# Designing a nanobody against a spore coat protein

The target is a spore coat protein from Bacillota, possibly a single domain of it.

Target sequence: MKNIATKELNYVKDFLSWELLSAKKCYQYAQQETNPQRKQLFMDTVNVHQQNYMSLLNYINQLNNEKNNTNTMNMNQGGQVH

Starting nanobody: QVQLQESGGGLVQAGGSLRLSCAASGRTSGIILMAWFRQTPGKEREFVAAIQLKSGVTLYADSVKGRLTISRGNAKNTVSLQMNVLKPDDTAVYYCAALVIDDGRVELYWGQGTQVTVSS

Predicted structure:
């Protein structure tokens, strides 16, 4: 498994949040759409963002479990970054 | 692997415009988004803009909103960054990035960067 540098992980976390927002926004557009073909296109796009979100989330959780073991030992040193 | 090639950097006066381009090659099928970051010496890379390649949905850093525009290029897996009303603070090396999801793996690829210099 290729390791993403710690700073790059923060970028991936931001993209994770963006995928969720994009899924929600596309769903809202789908609900407002009256043309069936455009509605289906929006719903297909929701599915893509949801799949991407889950893939990024699973990856981050896997890395956080590894880092949580290390970071738990380091938290007494003041891990203040949110 | 994915290779990224930026182009379009250069020297421009404040208030001017530049258009950056980035093309991805190699195993590109898993790219879900492409992005621009920038970096000045001694600082961390800063997010600028991103676009999701299938949907075209964009995201911008607050500092560049309304001045910089990311778009998908004419060629597949190509993005561009239109940079308008440039400020000296926009001076940086601009990096193209691609986020790849392939068979449960997540990878972040970077280009070599292109220098943008905005003179006052």
């Amino acid at each position: 498994m290729k390791n993403i540098a710690t700073k790059e992980l923060n970028y991936v976390k931001d993209f994770l949040s963006w995928e969720l927002l994009s899924a929600k926004k596309c769903y809202q557009y789908a609900q407002q759409e009256t043309n069936p073909q455009r509605k289906q296109l929006f719903m297909d796009t929701v599915n893509v963002h949801q799949q991407n979100y889950m893939s990024l989330l699973n990856y981050i959780n896997q890395l956080n479990n590894e880092k949580n073991n290390t970071n738990t030992m380091n938290m007494n040193q003041g891990g203040q970054v949110h | 692997q994915v290779q990224l090639q930026e182009s379009g950097g250069g020297l421009v006066q404040a208030g001017g415009s530049l258009r950056l381009s980035c093309a991805a090659s190699g195993r590109t099928s898993g790219i879900i988004l492409m992005a621009w970051f920038r970096q000045t010496p001694g600082k961390e890379r800063e997010f600028v803009a991103a676009i999701q390649l299938k949907s075209g949905v964009t995201l911008y850093a607050d500092s560049v909103k309304g001045r910089l525009t990311i778009s998908r290029g004419n060629a597949k897996n190509t993005v561009s960054l239109q940079m308008n009303v440039l400020k000296p603070d926009d001076t940086a090396v601009y990096y193209c990035a691609a986020l790849v999801i392939d068979d449960g793996r997540v990878e972040l690829y970077w280009g070599q960067g292109t220098q943008v210099t905005v003179s006052s």

All structures and binding effects described here come from computation, and none is an experimental measurement.

## The binder surface facing Phe15 and Trp18

Trial 1 makes the replacement Ala50→Glu (numbering runs sequentially along each chain), and the variant ranks far lower than the starting design. Ala50, in CDR2, rests against the target's Trp18, whereas the glutamate variant yields no reliable model of the complex. A long, charged side chain probably fits poorly where a methyl group meets an aromatic ring.

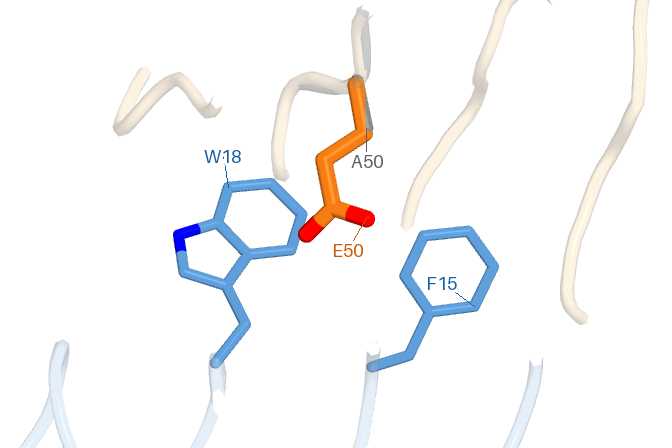
Ala50→Glu laid onto the earlier design's pose near Phe15 and Trp18, with the old side chain gray, the new one orange and target residues blue. Dashes in these pictures mark polar contacts in a single prediction; the text goes by what most predictions agree on, which may be fewer bonds.

Trial 2 combines Leu33→Asp with Ser55→Arg and is predicted to be severely damaging. Leu33 in CDR1 lies against the target's Phe15 and Trp18, and Ser55 in CDR2 hydrogen-bonds to the target's His49. The variant cannot be placed with confidence. Burying a carboxylate or crowding His49 could each be responsible.

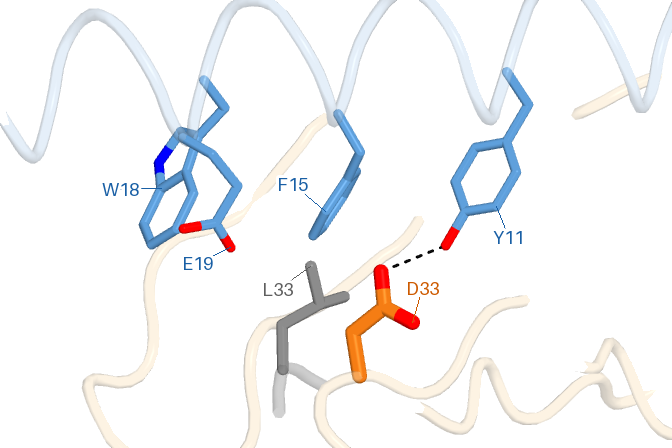
Leu33→Asp beside the target's Phe15, Trp18 and Glu19.

## CDR2 and the neighboring CDR3 contacts

In trial 3, Gln52→His underperforms in silico. This CDR2 glutamine touches the target's Trp18 and His49 and hydrogen-bonds to Glu19, Ser22 and His49. Histidine keeps the packing and the bond to Glu19, but trades the other bonds for one to the target's Asn52. A salt bridge from binder Glu44 to target Lys7 also disappears. The rigid ring may match this polar site less well than a flexible amide.

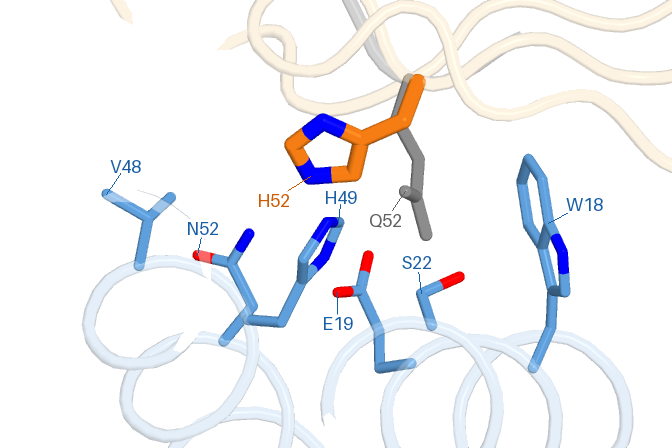
Gln52→His among the target's Trp18, Glu19, Ser22, His49 and Asn52.

Trial 4, Val106→Phe, is expected to give a much weaker binder. Valine in CDR3 nestles against the target's Leu56 and Tyr59, and with phenylalanine no dependable binding arrangement emerges. Both side chains are hydrophobic, so size or shape is the likely problem.

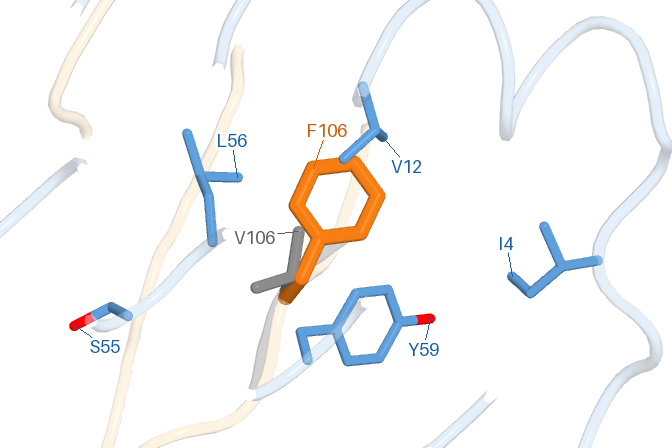
Val106→Phe near the target's Leu56 and Tyr59.

Thr58→Ile, in trial 5, is predicted to be tolerated, with essentially no change in rank. Either residue at this CDR2 position only grazes the target's Trp18, so a more hydrophobic side chain presumably has little to cover. The starting design remains the current lead.

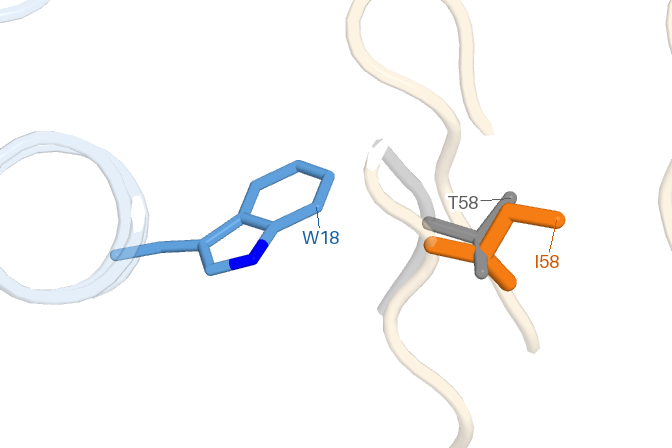
Thr58→Ile beside the target's Trp18.

Trial 6 pairs Leu59→Arg with Glu107→Asp, and the variant outperforms the current lead in silico. In CDR2, arginine preserves leucine's contact with the target's Trp18 and adds a hydrogen bond to the backbone of Asp14. Its long side chain can lie along a ring while the tip reaches a polar partner. In CDR3, Glu107 only brushes the target's Lys2, and aspartate makes no lasting contact. The binder's Glu44 loses its salt bridge. Arginine is the more plausible source of the gain, but neither replacement is tested alone, and both carry forward.

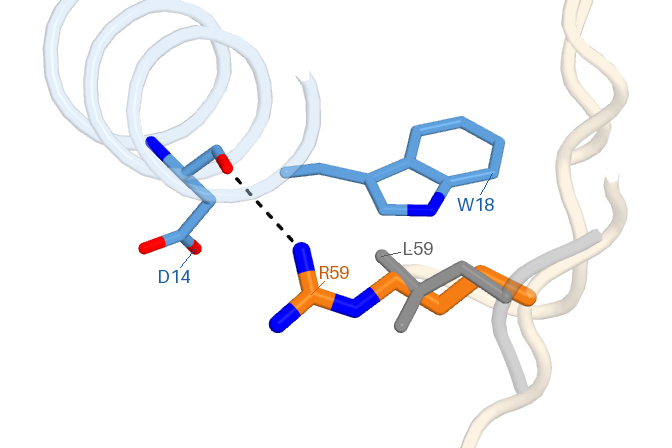
Leu59→Arg with the target's Asp14 and Trp18.

## Hydrophobic packing across the CDRs

With Leu33→Ile, trial 7 is predicted to bind more tightly and becomes the current lead. Isoleucine touches the same target residues as leucine, Phe15 and Trp18, and the salt bridge from binder Glu44 to target Lys7 returns. Branching closer to the backbone may improve the fit against the rings, although the contacts alone do not establish this.

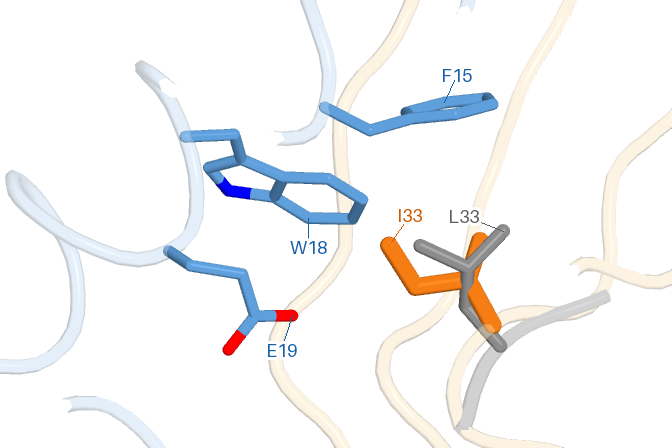
Leu33→Ile against the target's Phe15 and Trp18, with Glu19 nearby.

Trial 8 introduces Ile51→Tyr and Tyr109→Ser, and it ranks lower than the current lead. Position 51 in CDR2 is only marginally in contact with the target's Trp18, before and after. Serine at 109, in CDR3, gives up a faint contact with the target's Asn3. These small changes do not explain the result, which may reflect effects within the nanobody itself.

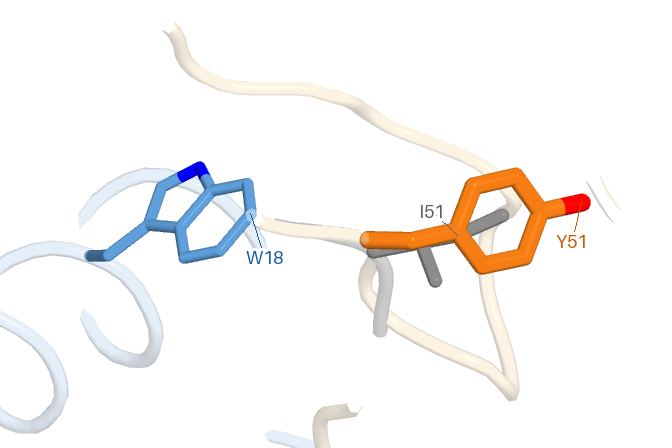
Ile51→Tyr near the target's Trp18.

Ile101→Trp, tested in trial 9, is predicted to be highly damaging. Isoleucine in CDR3 spans the target's Asn52, Ser55 and Leu56, while tryptophan retains only Ser55. The broad indole apparently cannot settle against this stretch of helix, so the larger residue reaches less of it.

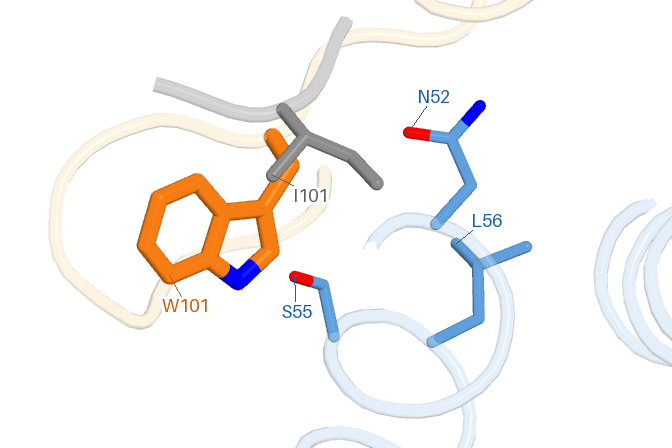
Ile101→Trp beside the target's Asn52, Ser55 and Leu56.

In trial 10, Ile33→Glu ranks far lower. Isoleucine's contacts with the target's Phe15 and Trp18 give way to a complex that cannot be modelled reliably. Here the acidic replacement is isolated, unlike in trial 2. A carboxylate would probably have to shed water against the rings, close to the target's own acidic Glu19.

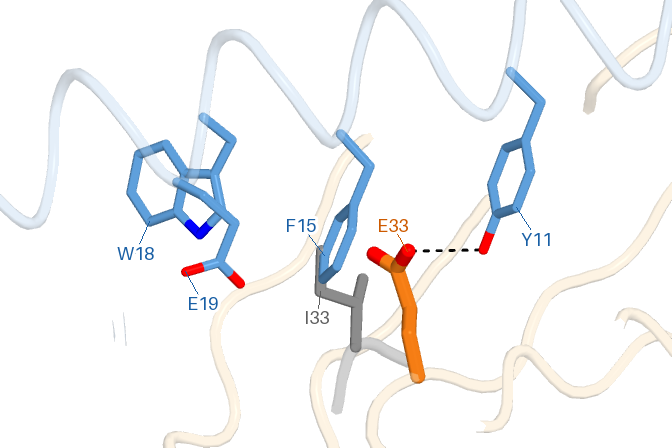
Ile33→Glu near the target's Phe15, Trp18 and Glu19.

Trial 11, Val106→Leu, is predicted to bind much more weakly. Leucine keeps valine's contacts with the target's Leu56 and Tyr59 and also reaches Ile4 and Val12. However, the binder's Ile101 loses its hold on the target's Asn52 and Leu56. Together with the phenylalanine result, this suggests that extra bulk at 106 disturbs the seating of CDR3. New contacts at one position can cost better ones nearby.

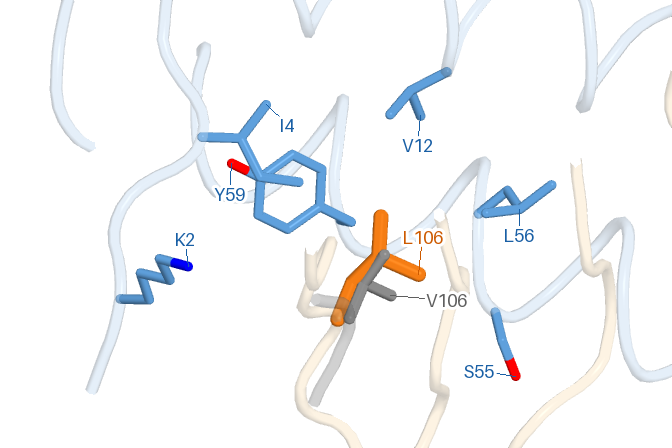
Val106→Leu among the target's Ile4, Val12, Leu56 and Tyr59.

## Around Glu19 and Ser22 of the target

Trial 12 joins Gln52→Arg with Lys54→Ala and is expected to give a weaker binder. Arginine still touches the target's Trp18 and His49, still bonds to Ser22, and forms a salt bridge with Glu19. Alanine, however, loses the contact that Lys54 in CDR2 makes with the target's Val48. Elsewhere some packing is gained, but binder Ile32 leaves target Asn52, binder Arg45 loses its backbone hydrogen bond to target Tyr11, and the Glu44 salt bridge breaks. The new charge pair does not appear to offset these losses, though neither replacement can be singled out.

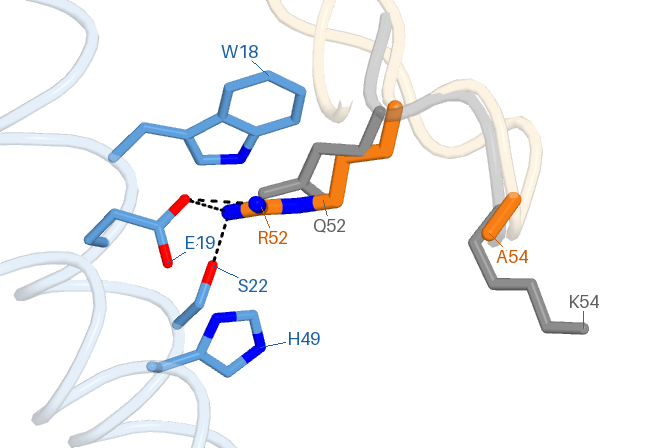
Gln52→Arg and Lys54→Ala, with the old binder laid onto the new pose near the target's Trp18, Glu19, Ser22 and His49.

Ile33→Tyr and Gln52→Val, combined in trial 13, underperform by a wide margin in silico. Tyrosine keeps the contacts with the target's Phe15 and Trp18 and hydrogen-bonds to Glu19. Valine, short and nonpolar, retains none of glutamine's interactions. The nanobody shifts on the target, and its Ile32, Arg45 and Lys54 lose earlier contacts while other packing forms. Added bulk at 33, lost hydrogen bonds at 52, or both may be the cause.

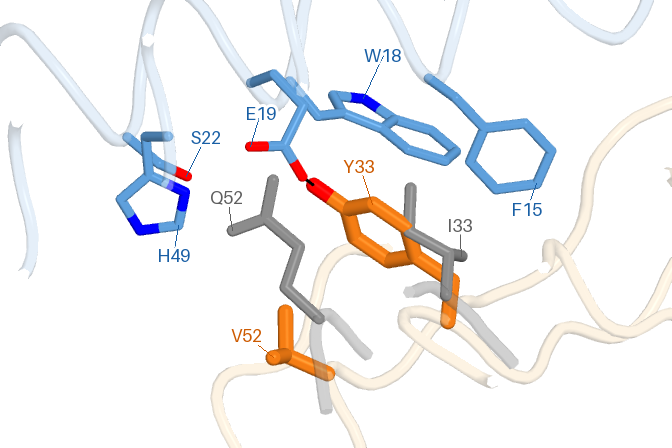
Ile33→Tyr and Gln52→Val with the target's Phe15, Trp18, Glu19, Ser22 and His49.

Trial 14, Val57→Tyr, is predicted to be advantageous and becomes the current lead. Valine in CDR2 touches the target's Trp18, whereas tyrosine lies farther along the helix, against Ser22 and Lys25. The binder's Lys54 and Ser55 also gain packing with the target's Thr45 and His49, respectively. This edge of the interface seems to have room for a ring, which can rest on the hydrocarbon part of a lysine while leaving its hydroxyl exposed to water.

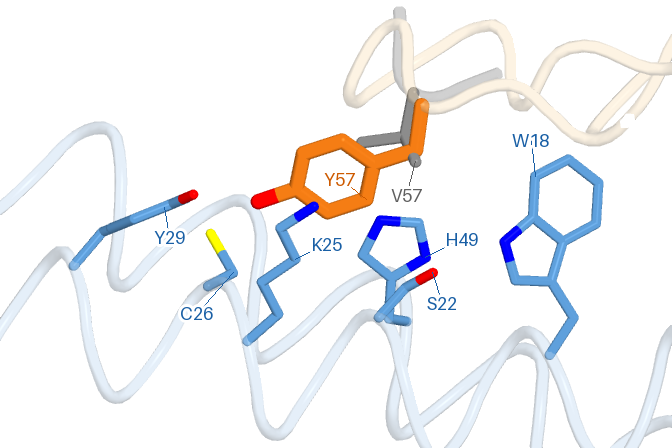
Val57→Tyr near the target's Trp18, Ser22 and Lys25.

## Contacts with Phe15 and its surroundings

In trial 15, Ser55→Ile with Leu99→Asp ranks far below the current lead. The binder's Ser55 hydrogen-bonds to the target's His49, and Leu99 in CDR3 bridges the target's Phe15 and Leu56. No trustworthy complex is found for the variant. Isoleucine removes a hydroxyl and aspartate puts charge into a hydrophobic site, and either could account for the result.

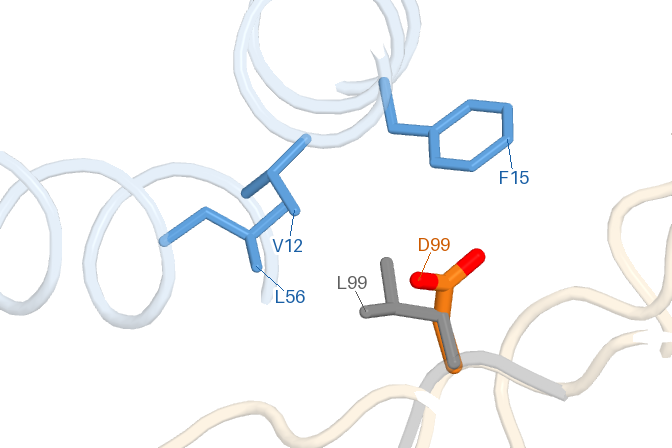
Leu99→Asp laid onto the earlier design's pose near the target's Val12, Phe15 and Leu56.

Trial 16 combines Ile33→Pro with Thr58→Lys and is expected to give a far weaker binder, with no well-defined position on the target. Proline may cover the target's Phe15 and Trp18 less well than isoleucine, and it restricts the backbone. Thr58 only skims Trp18 and tolerated isoleucine earlier, so position 33 is the likelier cause, although lysine is untested alone.

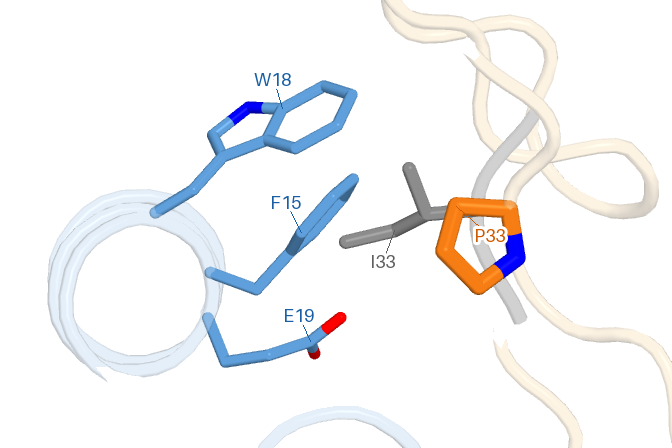
Ile33→Pro beside the target's Phe15, Trp18 and Glu19.

## What the target wants from a binder

The best design comes from trial 14 and ranks far higher than the start. It carries Leu33→Ile, Val57→Tyr, Leu59→Arg and Glu107→Asp, and its interface is predicted with confidence.

Final nanobody: QVQLQESGGGLVQAGGSLRLSCAASGRTSGIIIMAWFRQTPGKEREFVAAIQLKSGYTRYADSVKGRLTISRGNAKNTVSLQMNVLKPDDTAVYYCAALVIDDGRVDLYWGQGTQVTVSS

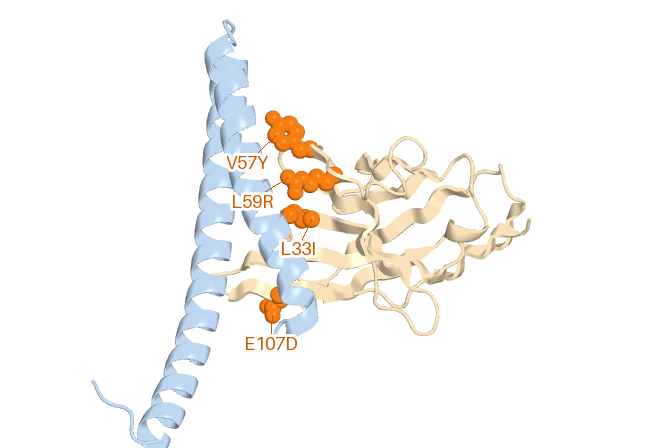
The final complex, with the target pale blue, the binder pale orange and side chains that differ from the start as orange spheres.

The predictions favor closely fitted aliphatic side chains over the target's Phe15, Trp18 and Leu56: isoleucine at binder position 33, alanine at 50, leucine at 99, isoleucine at 101 and valine at 106. Framework residues Phe37, Arg45 and Trp110 extend the interface over the target's Tyr11, with Trp110 also bonding to Glu8, though none of them is varied here.

Beside this core, the models favor keeping the binder's Gln52 for hydrogen bonds to the target's Glu19 and Ser22, and its Ser55 for His49. Larger side chains find room at the edge, with Tyr57 against the target's Ser22 and Lys25, and Arg59 against Trp18. Arginine's bond to the target's Asp14 and the Glu44 salt bridge are both absent from the final model, so neither looks essential.

The predictions argue against acidic residues facing the aromatic patch, especially at binder positions 33 and 50, and against added bulk at 101 and 106. They favor a new contact chiefly when it leaves the surrounding fit intact.